The target is the FAD assembly factor SdhE from Alphaproteobacteria: MTEEEKMRWFLLRASTVVGERVQHFDDILEDKFFIALESLFFQKEDPLDTKDEEFEDIFRFVTEKLDPEA

The starting binder is a nanobody, numbered sequentially along its chain: QVQLQESGGGLVQAGGSLRLSCAVSGSVFLILSTDWYRQAPGKQRELVASLALSGRRDYADSVKGRFTITRDNAKNTVYLQMNSLKPEDTAVYYCHARVLLSVDSFDRYDYWGQGTQVTVSS

All structures and binding effects here are predicted from computer models of the interface, not measured.

## Design 1: D58L+R108K

The binder's Asp58 only grazes the target's Gln23, while its Arg108, in CDR3, lies against target Phe34 and forms salt bridges with Glu30 and Asp31. The D58L+R108K change seems to hurt predicted binding badly. No reliable binding pose emerges. Lysine keeps the charge, so arginine's broad, flat tip may matter, though Leu58 could also be responsible.

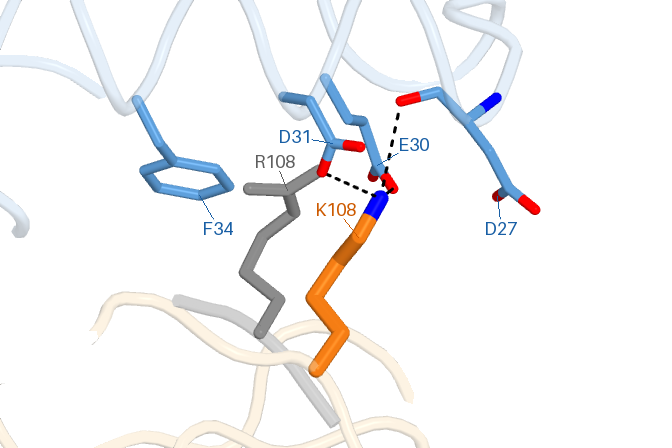
R108K beside target Asp27, Glu30, Asp31 and Phe34, with the old side chain gray, the new one orange and the target's residues blue. Throughout, dashed lines are the polar contacts of just the one model drawn; some don't hold up in repeat predictions, and the text doesn't count them.

## Design 2: L53M

Leu53, in the binder's CDR2, rests on target Leu11 and Leu12. With L53M, the binder is predicted to bind far less readily, and its placement becomes uncertain. Methionine is also hydrophobic, which suggests that this helical patch needs leucine's compact, branched shape.

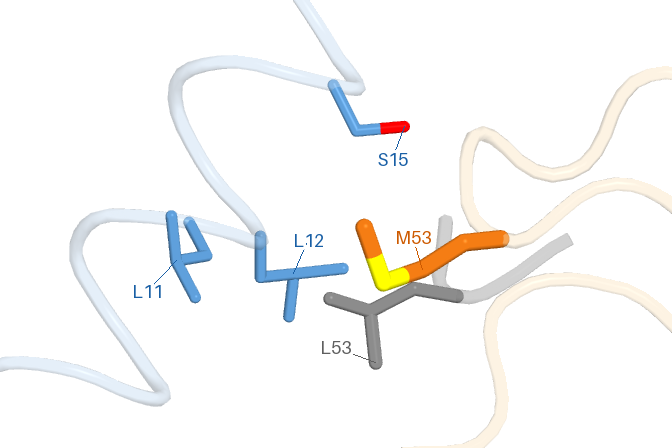
L53M near target Leu11, Leu12 and Ser15.

## Design 3: S54N+R108I

Binder Ser54 touches target Ser15 and makes a backbone hydrogen bond to it, while Arg108 pairs with target Glu30 and Asp31. What happens to predicted binding with S54N+R108I is that it drops sharply. The model finds no convincing pose. Isoleucine cannot form salt bridges, a plausible cause, but the larger Asn54 may contribute.

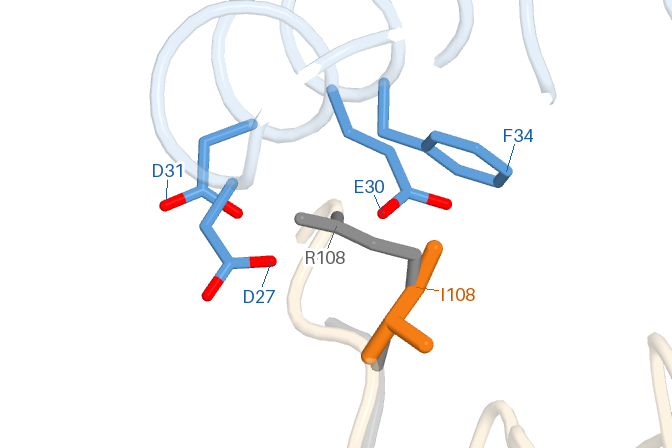
R108I laid onto the earlier pose, by target Glu30, Asp31 and Phe34.

## Design 4: L53H+R56I

In CDR2, Leu53 covers target Leu11 and Leu12, and Arg56 forms a salt bridge with target Glu20. The L53H+R56I change appears to do heavy damage to modelled binding. There is no dependable complex to inspect, but a polar histidine probably suits the leucine patch poorly. Its effect cannot be separated from that of Ile56.

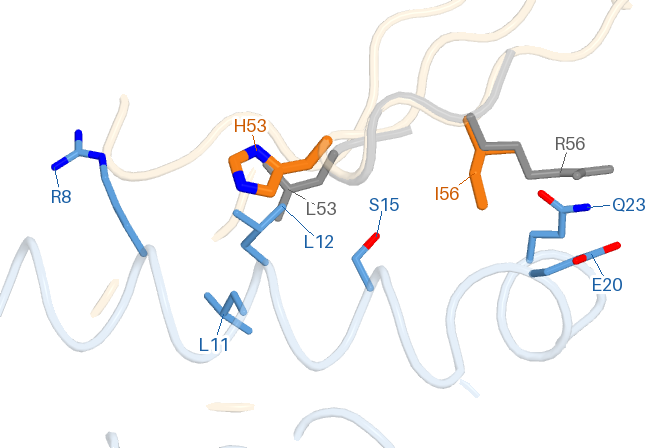
L53H+R56I overlaid on the earlier pose, near target Leu11, Leu12 and Glu20.

## Design 5: R108E

This change reverses the charge of binder Arg108, the partner of target Glu30 and Asp31. Carrying R108E, the binder is expected to bind much less readily. It has no settled pose, probably because glutamate brings repulsion where arginine brought attraction.

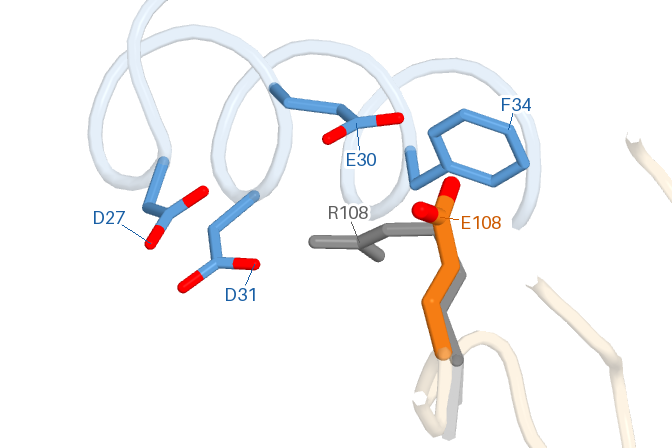
R108E placed on the earlier pose, facing target Asp27, Glu30 and Asp31.

## Design 6: F29R

Phe29, in CDR1, lies against target Glu4, Met7 and Arg8, with a backbone hydrogen bond to Arg8. With F29R, computed binding falls steeply, so the starting binder remains the current lead. The variant cannot be placed reliably. Arginine likely gives up hydrophobic packing and brings a positive charge too near the target's Arg8.

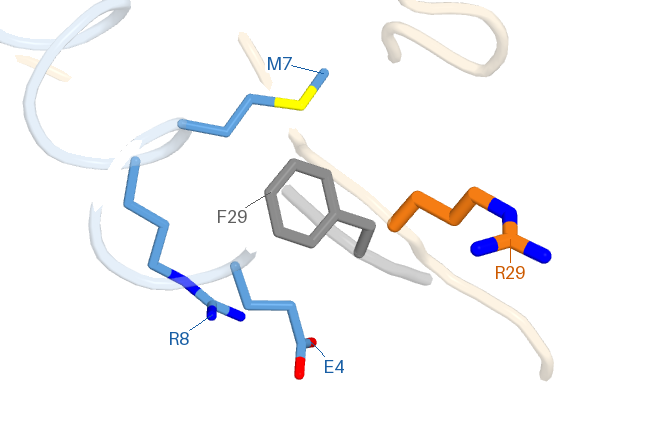
F29R laid onto the earlier pose, beside target Glu4, Met7 and Arg8.

## Design 7: R56Y+R57T

Binder Arg56 lies against target Glu20 and pairs with its charge, while Arg57 has no lasting target contact. The R56Y+R57T change seems to help predicted binding, and this design becomes the current lead.

Tyr56 still leans on Glu20, without the salt bridge, and Thr57 makes no steady contact. Elsewhere, binder Val103 gains target Met7, Leu53 loses target Leu11, and Phe106 loses target Met7 and Phe10. An aromatic ring may serve better than a charge here, but the contacts do not clearly explain the gain, and neither change is tested alone.

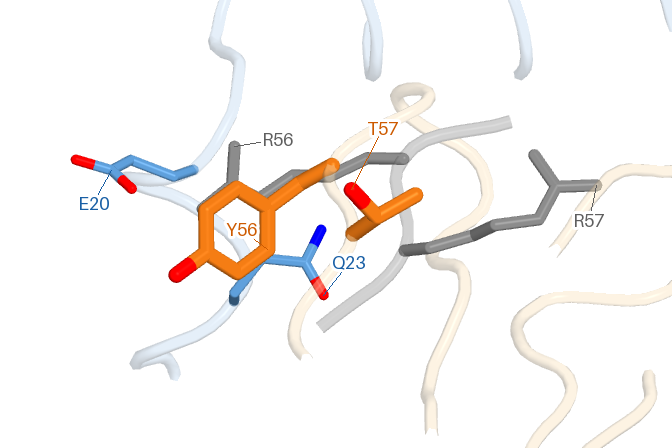
R56Y+R57T with target Glu20 and Gln23.

## Design 8: F29L

In the current lead, Phe29 touches target Glu4, Met7, Arg8 and Leu11. Given F29L, the binder is predicted to bind more readily, and the change is kept.

Leu29 packs against only Glu4 and Met7 but retains the backbone hydrogen bond to Arg8. Binder Leu53 regains target Leu11, Phe106 regains target Met7, and Tyr56 reaches target Val22. A smaller hydrophobic side chain may let the other loops settle closer.

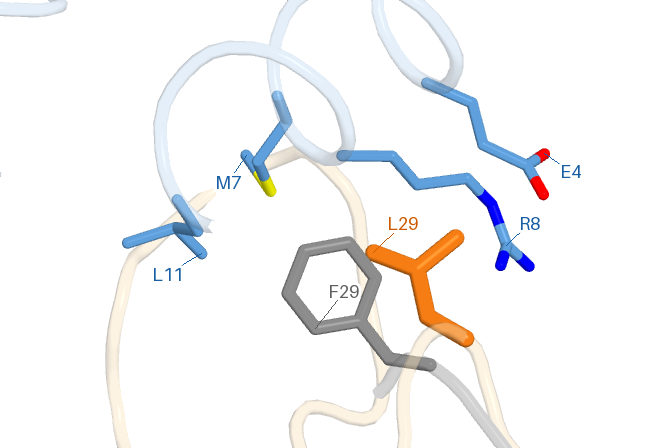
F29L among target Glu4, Met7, Arg8 and Leu11.

## Design 9: L100R

Leu100, in CDR3, only brushes target Met7 and Leu11. What L100R does to modelled binding is lower it greatly. Arg100 forms a salt bridge with target Glu38, but the pose shifts. Although new contacts appear, binder Leu29, Leu30 and Leu53 lose their packing against target Glu4, Arg8 and Leu11, respectively. The new charge pair seems to pull the binder out of a better fit.

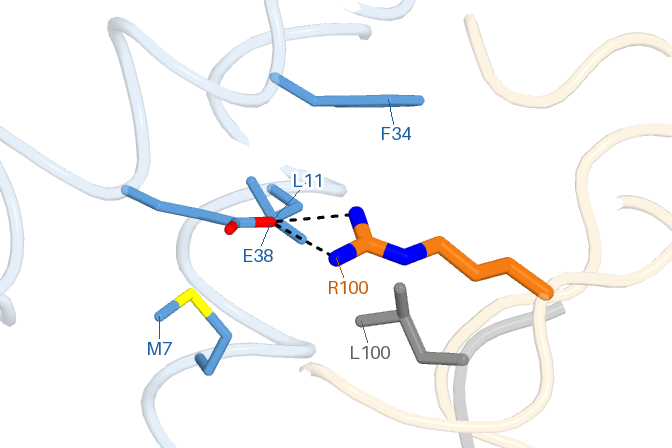
L100R with target Met7, Leu11, Phe34 and Glu38.

## Design 10: L30P

Leu30, in CDR1, sits against target Arg8 and Leu11. The L30P change looks very harmful to predicted binding, and no trustworthy pose results. Proline has less reach and restricts the backbone, so it may both remove packing and distort the loop.

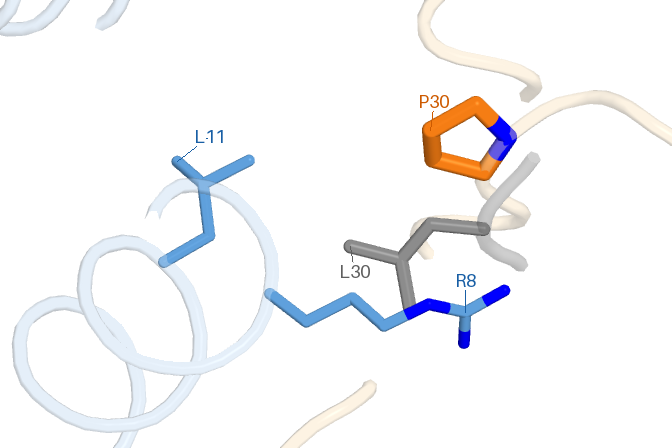
L30P overlaid on the earlier pose, next to target Arg8 and Leu11.

## Design 11: L53F+S105R

Binder Leu53 now contacts target Leu11, Leu12 and Ser15, while Ser105, in CDR3, skims target Met7, Glu38 and Phe42. With L53F+S105R, the binder is expected to bind far less readily. Its position on the target is unresolved. Phenylalanine may be too bulky for the leucine patch, or Arg105 may crowd its neighbors.

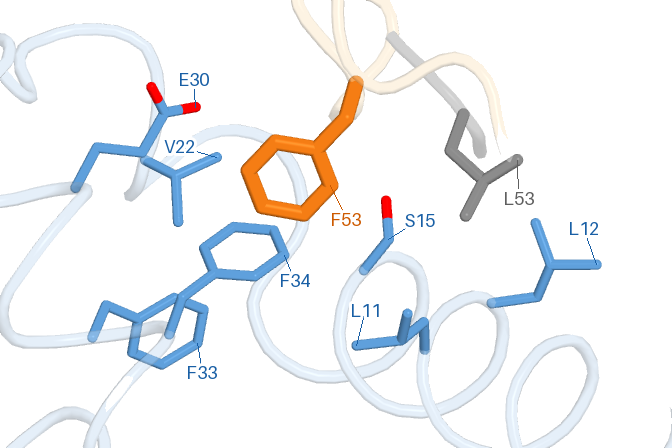
L53F amid target residues including Leu11, Leu12, Ser15 and Phe34.

## Design 12: V103S

Val103, in CDR3, nestles against target Glu4 and Met7. Under V103S, predicted binding goes down markedly. Ser103 makes only glancing contact with those residues and target Phe42, and binder Tyr56 loses target Val22. Small, polar serine probably cannot replace the nonpolar surface that valine offers Met7.

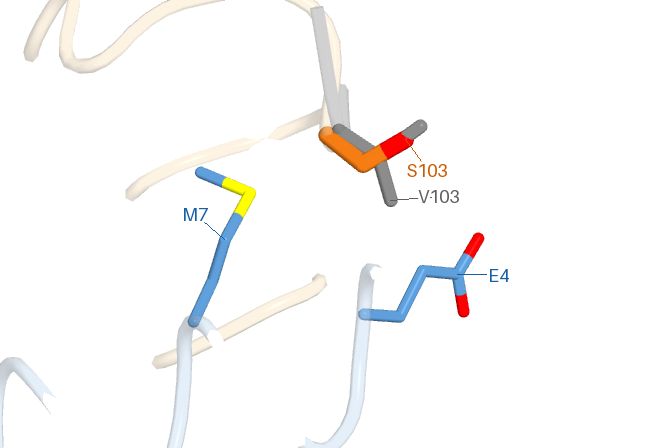
V103S beside target Glu4 and Met7.

## Design 13: D58H+D104H

Binder Asp58 scarcely reaches target Gln23, and Asp104, in CDR3, sits at the fringe of target Glu38 and Phe42. The D58H+D104H change appears to improve computed binding, and both histidines join the current lead.

His58 hydrogen-bonds to Gln23, while His104 stays as peripheral as the aspartate was. The new bond may help, as may removing negative charge near an acidic target, but the credit cannot be divided between the changes.

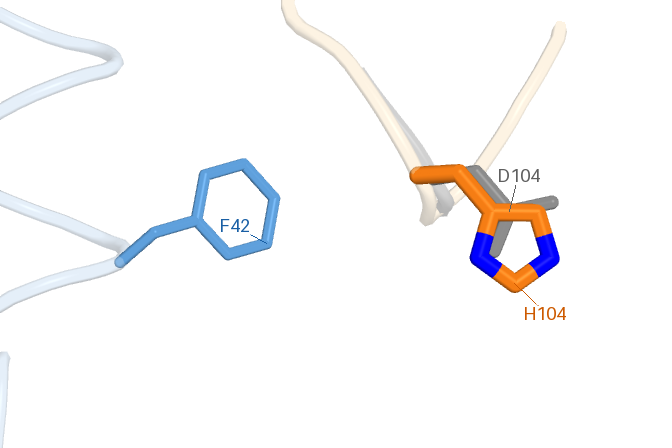
D104H near target Phe42.

## Design 14: R98T+R108W

In CDR3, Arg98 forms salt bridges with target Asp27 and Glu30, as Arg108 does with Glu30 and Asp31. Bearing R98T+R108W, the binder is predicted to bind much less readily. No credible pose is found. Tryptophan might cover target Phe34, but neither new residue can balance the acidic patch, which likely explains the loss.

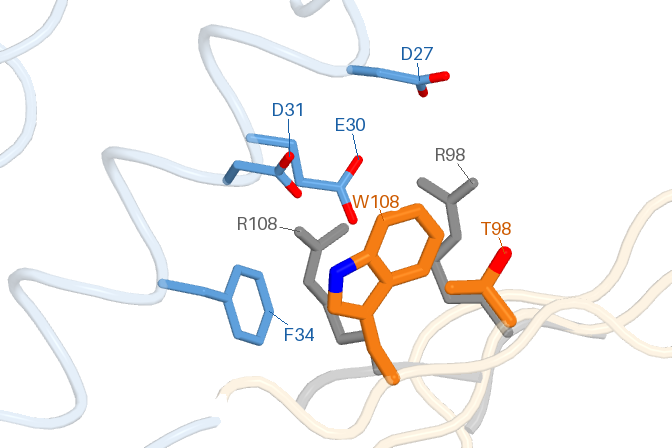
R98T+R108W placed on the earlier pose, by target Asp27, Glu30, Asp31 and Phe34.

## Design 15: L32F+L53F

Leu32, in CDR1, touches target Phe34, and binder Leu53 meets target Leu11, Leu12 and Ser15. What happens to modelled binding with L32F+L53F is that it plunges. The complex is left uncertain. Both sites may lack room for an aromatic ring, although neither change is tested separately.

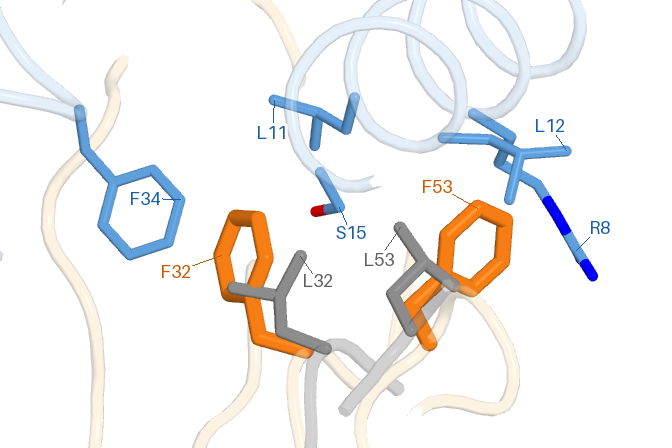
L32F+L53F near target Leu11, Leu12, Ser15 and Phe34.

## Design 16: R108M

Binder Arg108 combines packing against target Phe34 with salt bridges to Glu30 and Asp31. The R108M change seems to weaken predicted binding severely, leaving no clear pose. Methionine is long and flexible but neutral, so packing alone is apparently not enough here.

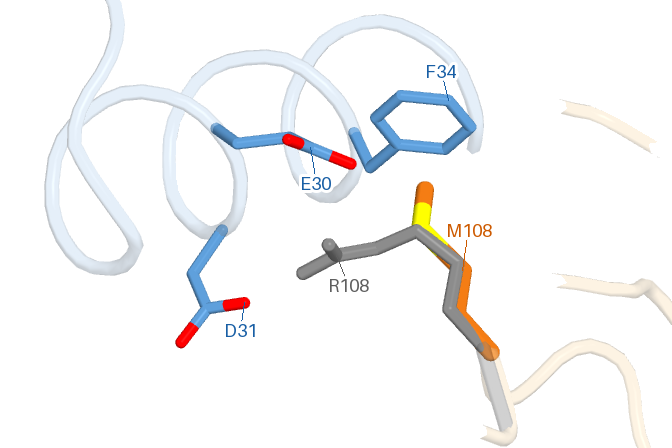
R108M laid onto the earlier pose, beside target Glu30, Asp31 and Phe34.

## Design 17: L29F+H58D

Binder Leu29 rests on target Glu4 and Met7, and His58 hydrogen-bonds to target Gln23. With L29F+H58D restoring both starting residues, the binder is expected to bind far less readily than the current lead.

Phe29 adds packing against target Arg8, but Asp58 has no stable contact. Binder Tyr56 gains a hydrogen bond to target Glu20 and loses Val22. The bulkier ring and the missing Gln23 bond may both count against this design.

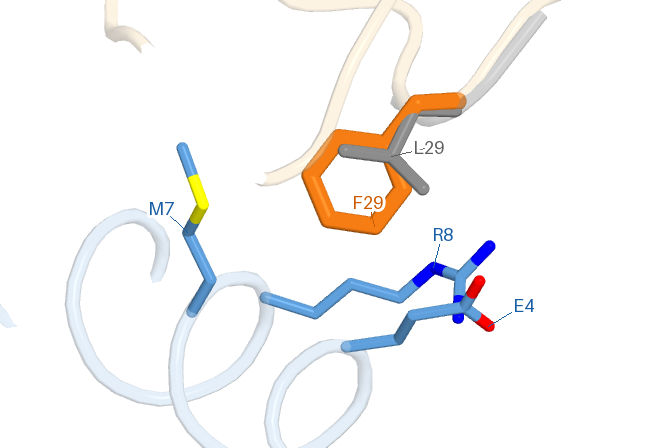
L29F with target Glu4, Met7 and Arg8.

## Design 18: L29F+S54T

Besides its packing, binder Leu29 makes a backbone hydrogen bond to target Arg8. Binder Ser54 hydrogen-bonds to target Ser15 and fits against Ser15 and Thr16. With L29F+S54T, computed binding drops a long way.

Phe29 keeps Glu4 and Met7 but lacks the backbone bond. Thr54 touches target Leu12 and Ser15 without hydrogen bonding, while binder Leu53 and Tyr56 lose target Ser15 and Val22, respectively. Threonine's extra methyl may disturb a tight fit, though design 8 suggests that Phe29 shares the blame.

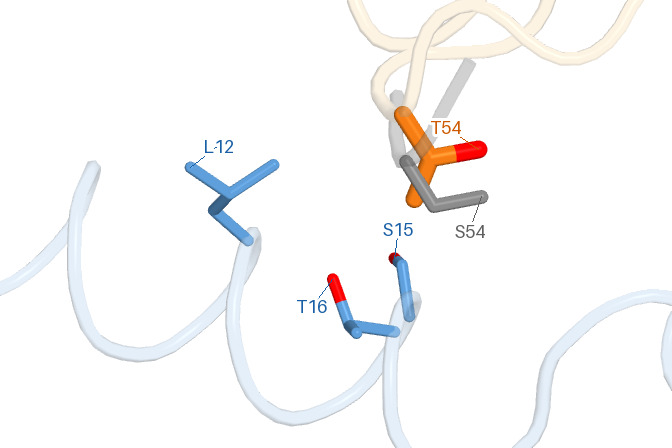
S54T beside target Leu12, Ser15 and Thr16.

## What the predictions favor

The best overall is design 13, which carries F29L+R56Y+R57T+D58H+D104H and is predicted to bind far better than the start: QVQLQESGGGLVQAGGSLRLSCAVSGSVLLILSTDWYRQAPGKQRELVASLALSGYTHYADSVKGRFTITRDNAKNTVYLQMNSLKPEDTAVYYCHARVLLSVHSFDRYDYWGQGTQVTVSS

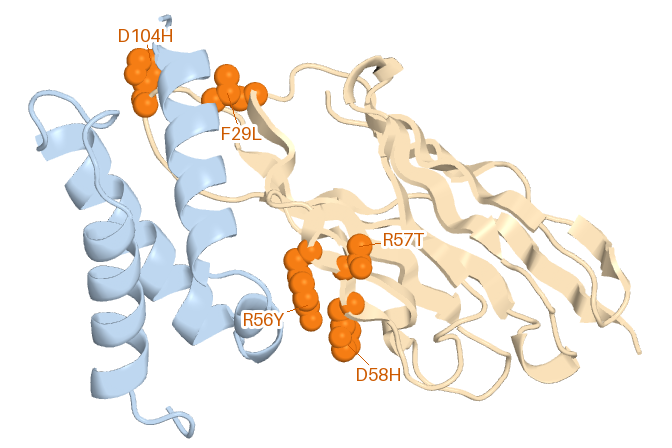
The whole final complex, with the target pale blue, the binder pale orange and the side chains that differ from the start as orange spheres.

The predictions favor medium-sized, branched hydrophobic side chains along the target helix bearing Met7, Leu11 and Leu12: leucine at binder positions 29, 30 and 53, and valine at 103. Binder Leu32 covers target Phe34, and Phe106 sits in a broad hydrophobic patch that includes target Phe10, Leu37 and Phe41, although Phe106 is never varied.

Against the target's Asp27, Glu30 and Asp31, the models favor binder Arg98 and Arg108, with the firmer evidence for Arg108. In CDR2 they favor a small Ser54 bonded to target Ser15, and Tyr56 and His58 bonded to target Gln23, though these positions are changed only in combination with others.

The changes to avoid, by these predictions, are neutralizing or reversing the charge at 108, replacing Leu53, putting proline at 30, and placing polar side chains at 29 or 103. A new salt bridge, like that of Arg100, is also disfavored when it comes at the cost of the existing packing.